Mutating a minibinder against 2-amino-4-hydroxy-6-hydroxymethyldihydropteridine pyrophosphokinase

The starting design was a 92-residue minibinder, with one strand and four helices, directed at 2-amino-4-hydroxy-6-hydroxymethyldihydropteridine pyrophosphokinase from Desulfovibrionaceae. All structures and binding effects here were computed rather than measured, and may be mistaken.

Target sequence: MGDTDTNLANAITAIDSLDGVSVSKSSSIFRTEPQEKKDQSWFANQVVSVTCSEYVTAHDLLNNLLEIENTLGRVREERFGPRVIDLDVLLFGNEVIESEDLIVPHPRMTERAFVLVPLHEIAPQLQFPDGRGLTEVLGKLEYKVDADQIWQ

Starting design: SPEVLIMLRYIDFTEYVYDIALEILGSEEEARRFLYRVNDEGPGTADEFIDLVKRFLGGRAEDHLDELREAYERFLEYLEEFREFSRRRRRR

Predicted starting complex, target first:
């Protein structure tokens, strides 16, 4: 049994250990509450940026992330342990991908403060492939941040 | 160099499962063994969880089955909210 910070750090270590992948920046860990129930369950959210060797494709990265999930979060089809980690590709450079298995940029990232707040912490000048700036997109959302907690 | 960005999201309800088991069993060691079993089997529905409870805890859980079912249903609702972001495929 470990805490949230330790399990997220283990995931980042696993990502950094992937062939052709190196973690360059990690955001702080931000917490959000599940919607409709304000009773104590919190999602933990963190964004990392990585550098990839030219031979690493977005699908290679996705497949590696899925393997890390299975190792760390005990995900087997429709079976879950009491700890679940999800690893998602948000952006892969300027690529726009719409395959059966992967959509990049992540289709919901621009609507979620739990993505954009940690992302703004590590890449405030980011521009999305469609030309919009991160600060502009974040500024249109209704959300609140207090210390490491985000409400939307 | 253009950014490659990864989102990490984590939810942990081991404390939630552990506390319920501790209340029923009165033993931290037994509650930890139950938590290990839940983790190993990963029940995906409340019915599957209750079946596991009956197999592992037996009659000790009888007066708690409704409470346990409701708790696990809430956990599954949180998990569904959590995983909604993680869909990677287009739906028709």
């Amino acid at each position: 049994m470990g805490d949230t910070d330790t399990n997220l750090a283990n995931a980042i270590t696993a990502i950094d250990s992937l062939d052709g992948v190196s973690v360059s920046k990690s955001s702080s860990i931000f917490r959000t509450e599940p919607q409709e129930k304000k009773d104590q369950s919190w999602f933990a959210n963190q964004v990392v940026s990585v550098t990839c060797s030219e031979y690493v494709t977005a699908h290679d990265l996705l497949n590696n992330l899925l393997e890390i999930e299975n190792t760390l979060g005990r995900v087997r089809e429709e079976r879950f342990g009491p700890r679940v980690i999800d690893l998602d590709v948000l952006l892969f450079g300027n690529e726009v991908i719409e395959s059966e298995d992967l959509i990049v940029p992540h289709p919901r990232m621009t609507e979620r403060a739990f993505v954009l707040v940690p992302l703004h912490e590590i890449a405030p000048q980011l521009q999305f492939p469609d030309g919009r700036g991160l600060t502009e997109v974040l500024g249109k959302l209704e959300y609140k941040v207090d210390a490491d907690q985000i409400w939307q | 160099s253009p950014e490659v960005l990864i989102m990490l999201r984590y939810i942990d309800f081991t404390e939630y499962v552990y506390d319920i088991a501790l209340e029923i069993l009165g033993s931290e060691e037994e509650a930890r063994r139950f938590l290990y079993r839940v983790n190993d089997e990963g029940p995906g529905t409340a019915d599957e969880f209750i079946d596991l409870v009956k197999r592992f805890l037996g009659g000790r859980a009888e007066d708690h089955l409704d409470e346990l079912r409701e708790a696990y249903e809430r956990f599954l609702e949180y998990l569904e909210e959590f995983r909604e972001f993680s869909r990677r495929r287009r739906r028709r």

The binder's N-terminal strand ran between two target strands, making backbone hydrogen bonds along Ala44 to Val50 on one side and Val84 to Leu91 on the other. Its fourth helix lay across target Phe43, Phe80 and Val84 and reached the loop around target His106. Mutations below always refer to the binder.

1. P2R+R83L+R88Y changed both ends of the binder. In the strand, Pro2 had rested on target Gly93. In helix 4, Arg83 had only grazed the target, while Arg88 had formed salt bridges with target Glu69 and Asp88. The variant was a keeper, predicted to bind better. Arg2 paired with target Glu54 and Glu95 and made a backbone hydrogen bond to Cys52. Leu83 met target Phe80, and Tyr88 lay against target Ile103, His106, Pro107 and Arg108. Better strand pairing, charge matching and nonpolar contact could each have helped, and all three mutations were carried forward.

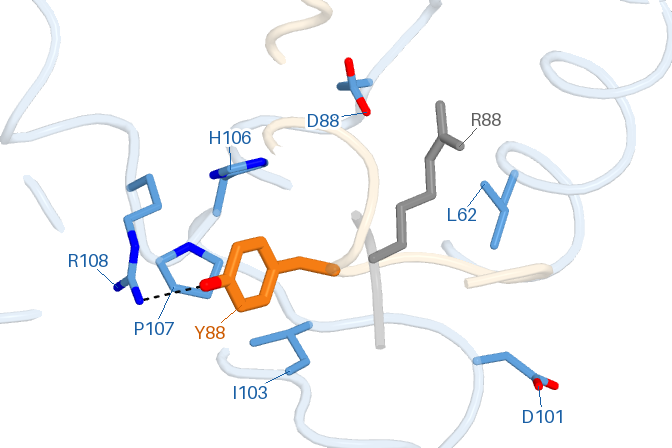
R88Y near target Ile103, His106 and Pro107, with the old side chain gray, the new one orange and target residues blue. The close-ups each come from a single predicted structure, whose polar contacts are dashed; some don't hold up in repeat predictions, and the text doesn't count them.

2. In Y10Q+L83W+Y88L, the strand gave up Tyr10, which had touched target Thr4, Asn7, Leu8 and Arg83 to Ile85, and helix 4 gave up the two residues just introduced. Binding-wise, the prediction was unchanged, so the variant was not kept. Gln10 hydrogen-bonded to target Thr4 and Asn7, Trp83 spread over target Phe80, Val84 and Asp86, and Leu88 made little contact. Gains and losses may have cancelled.

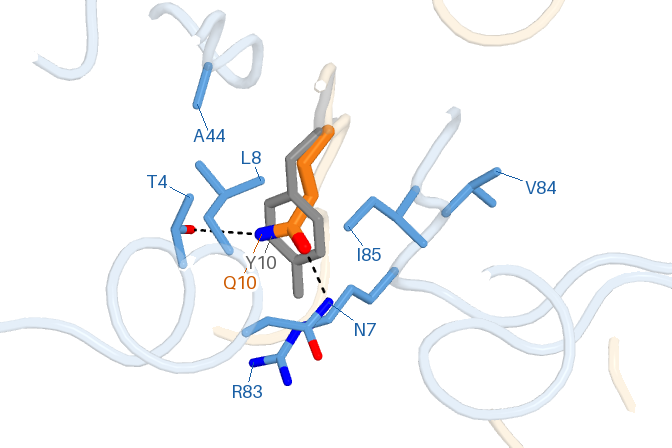
Y10Q beside target Thr4, Asn7, Leu8 and Ile85.

3. M7N+N39A+R90I replaced Met7, which had nestled among target Asn45, Val47, Leu90, Phe114 and Val115. Asn39 had touched target Pro82, and Arg90 had a salt bridge to target Asp101. In the model, this variant seemed to bind less strongly than the best design so far. The Asn7 side chain retained only target Leu90, Ala39 stayed on target Pro82, and Ile90 lost the salt bridge. A short polar group in a largely greasy site was a plausible cause, though it was not tested alone.

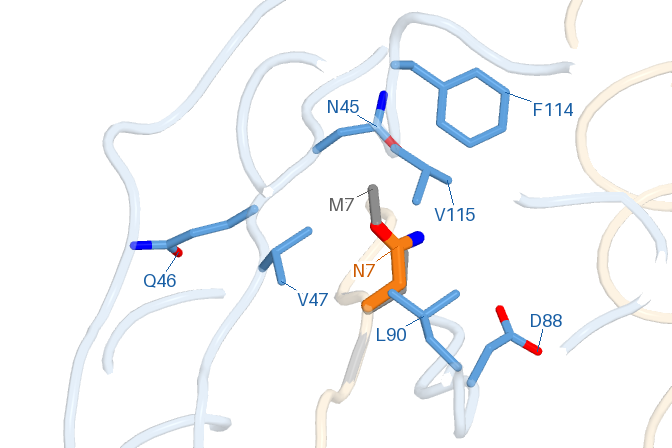
M7N among target Val47, Leu90, Phe114 and Val115.

4. Y36E altered a helix 2 tyrosine that had no consistent contact with the target. The model suggested that affinity stayed where it was, and the mutation was set aside. Glu36 found no partner either, which probably explained the indifference, although some helix 4 contacts slipped.

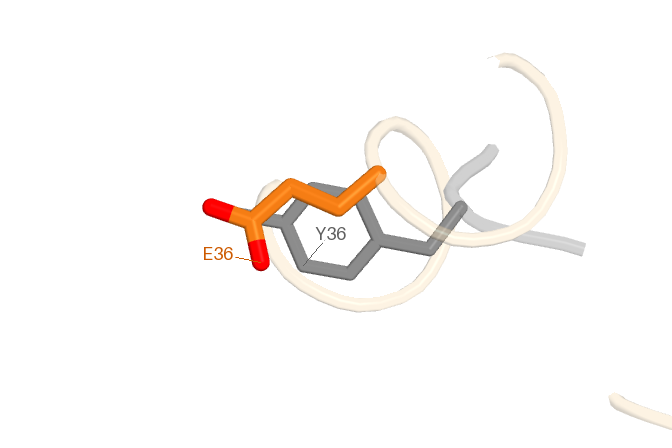
Y36E, with no target residue near enough to be drawn.

5. E3D+F85Y involved Glu3, which had bonded through its backbone to target Gly93, and Phe85 in helix 4, which had sat among target Asp88, Leu90, His106, Arg108, Phe114 and Val115. This was one to drop, with weaker predicted binding. Asp3 kept the backbone bond and touched target Leu126, while Tyr85 lost target Asp88 and Leu90. The added hydroxyl may have fitted poorly, or aspartate's low strand propensity may have mattered.

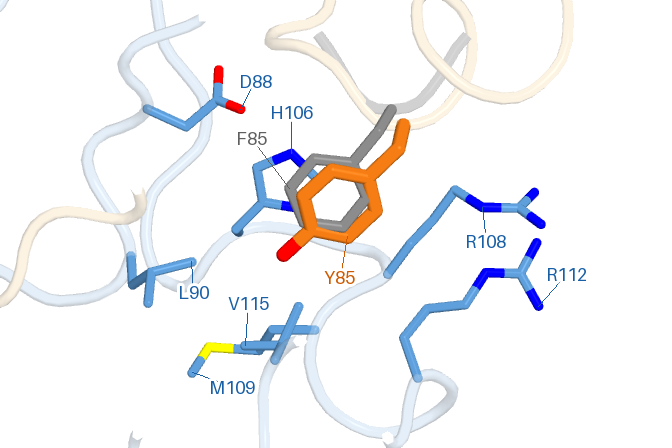
F85Y near target Asp88, Leu90, His106 and Arg108.

6. Y78D replaced a helix 4 tyrosine that had leaned on target Trp42 and Phe43. Predicted binding improved, and this became the best design so far. Asp78 still touched both rings and added a hydrogen bond to target Trp42. In helix 1, Glu15 gained hydrogen bonds to target Thr4, and Tyr16 reached target Trp42. A small hydrogen-bond acceptor apparently suited the edge of this aromatic patch and may have let helix 1 settle closer.

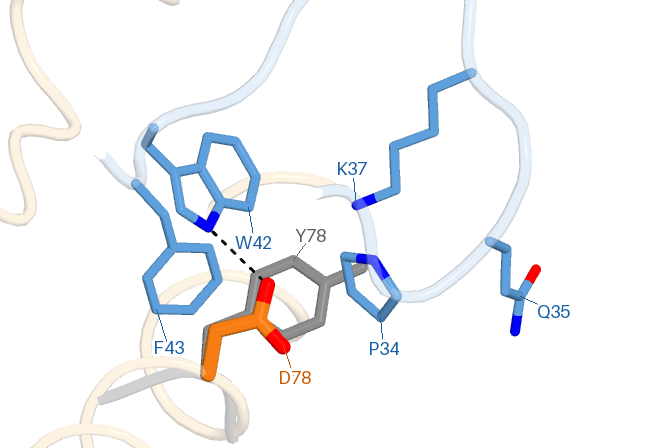
Y78D beside target Lys37, Trp42 and Phe43.

7. L5Y+Y36V+V38F combined strand and helix 2 changes. Leu5 had contacted target Ser49, Leu91 and Leu119, Tyr36 by now touched target Met1, and Val38 had met target Pro82. The variant appeared to bind less strongly in the prediction than the best design so far. Tyr5 reached further, to target Ile122, Ala123 and Leu126, Phe38 stayed on target Pro82, and Val36 lost contact. Binder Ile6 and Glu15 also lost interactions, so the extra bulk may have shifted the fit.

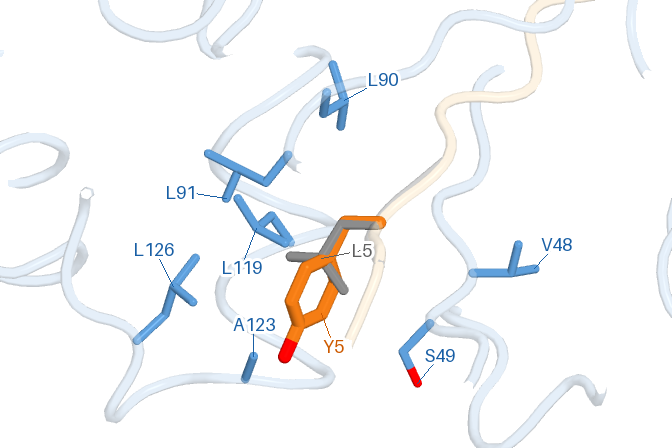
L5Y among target Ser49, Leu91, Leu119 and Leu126.

8. L8I swapped isomers in the strand, where binder Leu8 had touched target Leu8, Gln46, Val48 and Leu87. The model left affinity about where it had been, so leucine stayed. Ile8 kept those neighbours and added target Ile12 and Ile85. Either aliphatic side chain seemed adequate, and extra contacts brought no evident benefit.

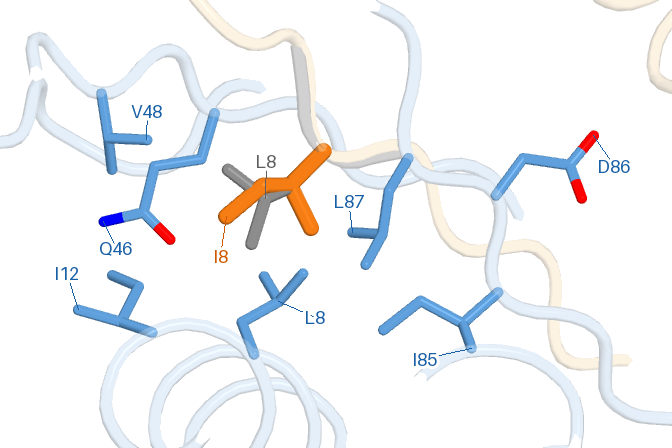
L8I among target Leu8, Ile12, Val48 and Leu87.

9. L5N+D78W changed Leu5, next to target Leu91 and Leu119, and Asp78, the hydrogen-bond partner of target Trp42. The variant was dropped, as it was predicted to bind worse. Asn5 hydrogen-bonded to target Ser49 but no longer packed against Leu91. Trp78 touched target Pro34, Trp42 and Phe43 without the hydrogen bond. Either burying an amide or restoring a large ring at position 78 could have been costly.

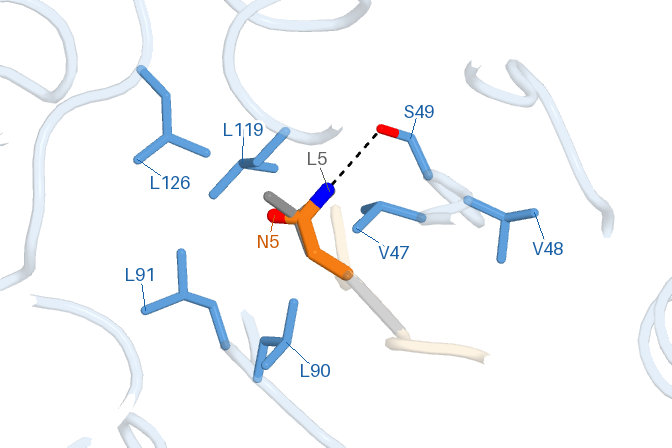
L5N near target Ser49, Leu90, Leu91 and Leu119.

10. E3Q removed the charge from Glu3, which at this stage hydrogen-bonded to target Ser49 and paired with the Gly93 backbone. Computed binding was essentially unchanged, and glutamate was retained. Gln3 kept the backbone bond and traded target Ser49 for Leu126, suggesting that the charge mattered little. Binder Arg2 lost its bonds to target Cys52, Glu54 and Glu95 with no apparent penalty.

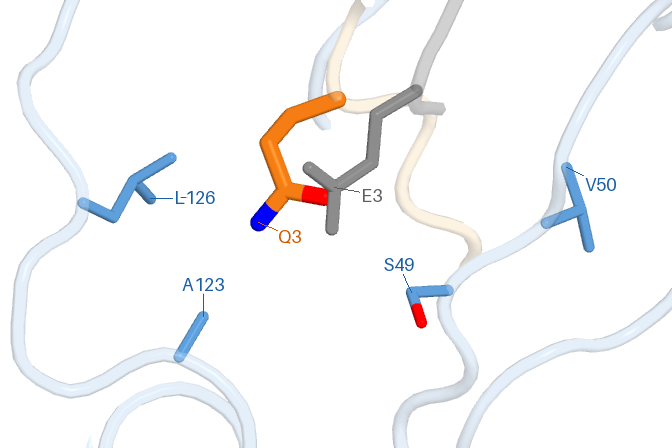
E3Q beside target Ser49, Val50 and Leu126.

11. L8I+R74E paired the swap at Leu8, in its pocket by target Val48 and Leu87, with a charge reversal at Arg74 in helix 4, which had rested on target Trp42. As modelled, it seemed to bind about as strongly as the best design so far, and neither mutation was kept. Ile8 again reached more nonpolar residues, and Glu74 formed a salt bridge with target Lys38. Such pairs often earn little when exposed to water, which may have applied here.

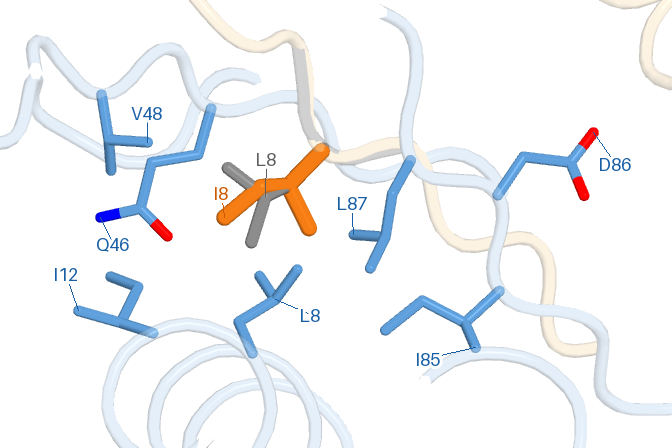
L8I with target Ile12, Gln46, Ile85 and Leu87.

12. E41D+F85N changed Glu41 in helix 2, which had only brushed target Arg76 and Arg79, and Phe85, which had contacted target Asp88, His106, Arg108, Phe114 and Val115. The model suggested no real shift in affinity, so the best design so far stood. Asp41 had no stable partner, and Asn85 merely skimmed target Arg112. The contacts did not explain why losing so much packing cost so little.

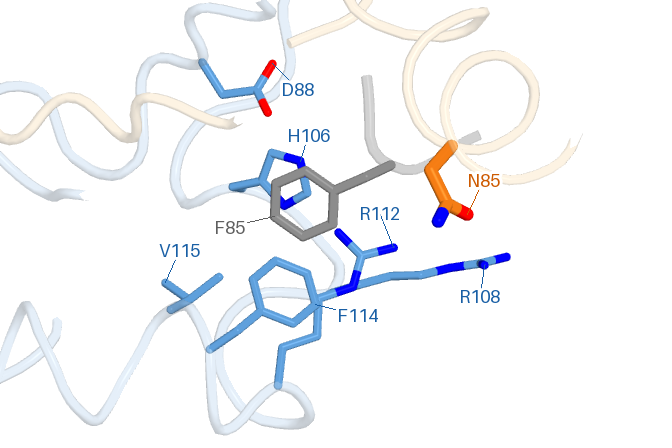
F85N near target His106, Arg108, Arg112 and Phe114.

13. R2F+V4W+F75T replaced Arg2, salt-bridged to target Glu95, and Val4, set against target Val50, Cys52 and Phe92. In helix 4, Phe75 had touched target Trp42 and Pro82. This was a clear drop, predicted to bind far worse. Phe2 kept only target Phe92, Trp4 pushed toward target Ala58, Leu61 and Val89, and Thr75 lost contact. Binder Ile6 also came away from target Val48 and Leu61. Tryptophan may have crowded the strand, though the other two mutations could share the blame.

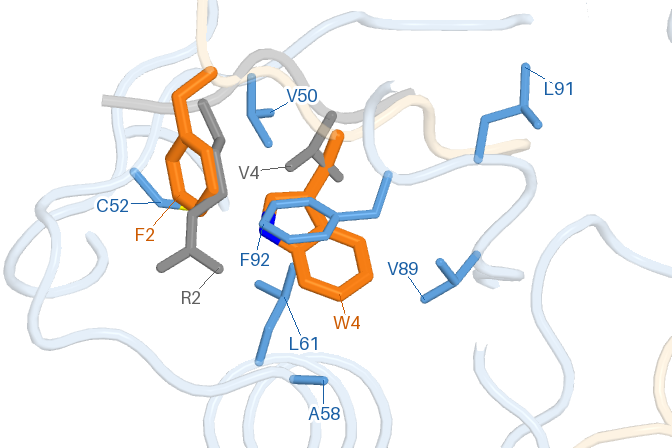
V4W and R2F near target Val50, Cys52, Leu61 and Phe92.

14. I11Y+R32K+L83I changed Ile11, which had contacted target Trp42, Phe43 and Val84 near the strand's end. Arg32 had touched target Met1, and Leu83 target Phe80. Binding-wise, the variant was predicted to be impaired. The Tyr11 side chain kept only target Phe43, Lys32 and Ile83 lost their partners, and binder Arg9 lost salt bridges to target Asp86 and Asp88. Poorer shape matching was a likely reason, but could not be pinned on one site.

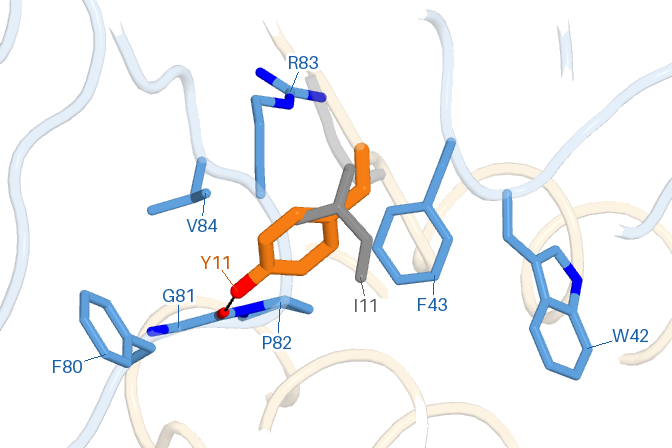
I11Y beside target Trp42, Phe43 and Val84.

15. Y10E+Y36E put acids in place of Tyr10, which had touched target Thr4, Asn7, Leu8, Val84 and Ile85, and Tyr36, which had touched target Met1. By the prediction, it seemed to bind more strongly than the best design so far, and both were carried forward. Glu10 kept the hydrogen bond to target Asn7 with less packing. Glu36 formed a salt bridge with target Arg83, despite the like charge of target Asp3 nearby. That bridge may have helped, but Y36E alone had been neutral in an earlier background, so any benefit apparently depended on context.

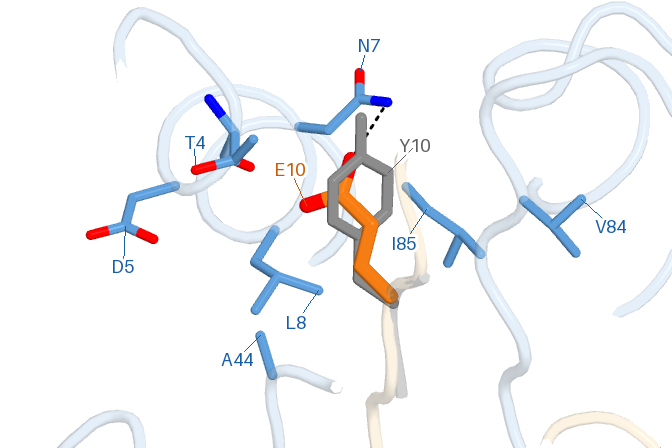
Y10E near target Thr4, Asn7, Leu8 and Ile85.

16. E10Y+Y16R+R74E restored tyrosine where Glu10 had contacted target Thr4, Asn7 and Ile85. Tyr16 had been resting on target Ser41, and Arg74 had scarcely reached target Gln40. The model put affinity higher than before, and all three were kept. Tyr10 added packing on target Leu8, Arg83 and Val84, Arg16 lay against target Trp42, and Glu74 made a backbone hydrogen bond with target Lys37. Fuller packing at position 10 and arginine against an aromatic ring were plausible contributors, while R74E had shown no gain alongside L8I.

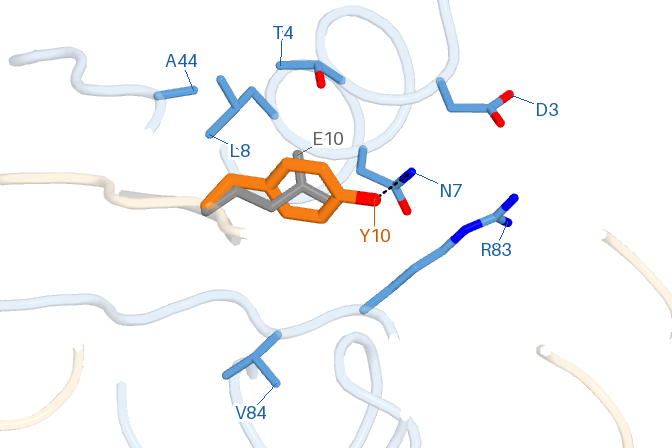
E10Y among target Thr4, Asn7, Leu8 and Arg83.

Variant 16 was the best overall, predicted to bind far better than the start, with a confidently modelled interface. Its net mutations were P2R+Y16R+Y36E+R74E+Y78D+R83L+R88Y.

Final design: SREVLIMLRYIDFTERVYDIALEILGSEEEARRFLERVNDEGPGTADEFIDLVKRFLGGRAEDHLDELREAYEEFLEDLEEFLEFSRYRRRR

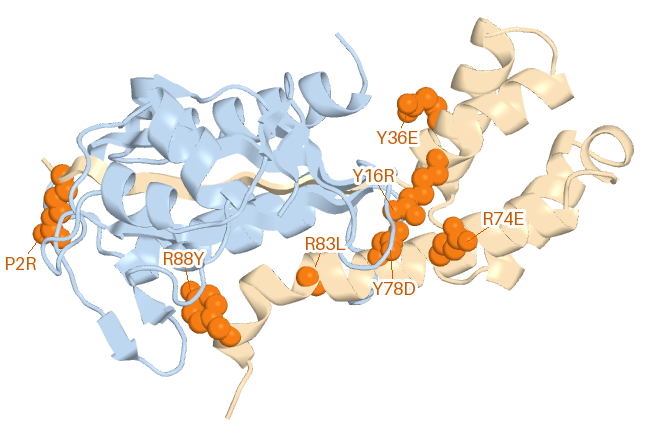
The final complex, with the target pale blue, the binder pale orange and side chains that differ from the start as orange spheres.

For this target, the predictions favored a binder strand paired along both edges, with moderately sized nonpolar side chains at Val4, Leu5, Ile6, Met7 and Ile11, and leucine or isoleucine at position 8. The best design combined these with Arg2 near target Glu95 and Tyr10 both packing and hydrogen-bonding at target Asn7.

On the helices, the clearest preference was for a small acid at position 78, the only gain isolated by a single mutation. Leu83 on target Phe80, Tyr88 by target His106, Arg16 on target Trp42 and Glu36 opposite target Arg83 were favored only as parts of combinations. Phe85 made broad contact but appeared dispensable.

Predicted binding fell in variants with aromatics at binder positions 4, 5 or 11, asparagine at 5 or 7, or tryptophan at 78, and with E3D+F85Y. Each of those mutations had company, so they are best treated as choices to avoid rather than proven causes.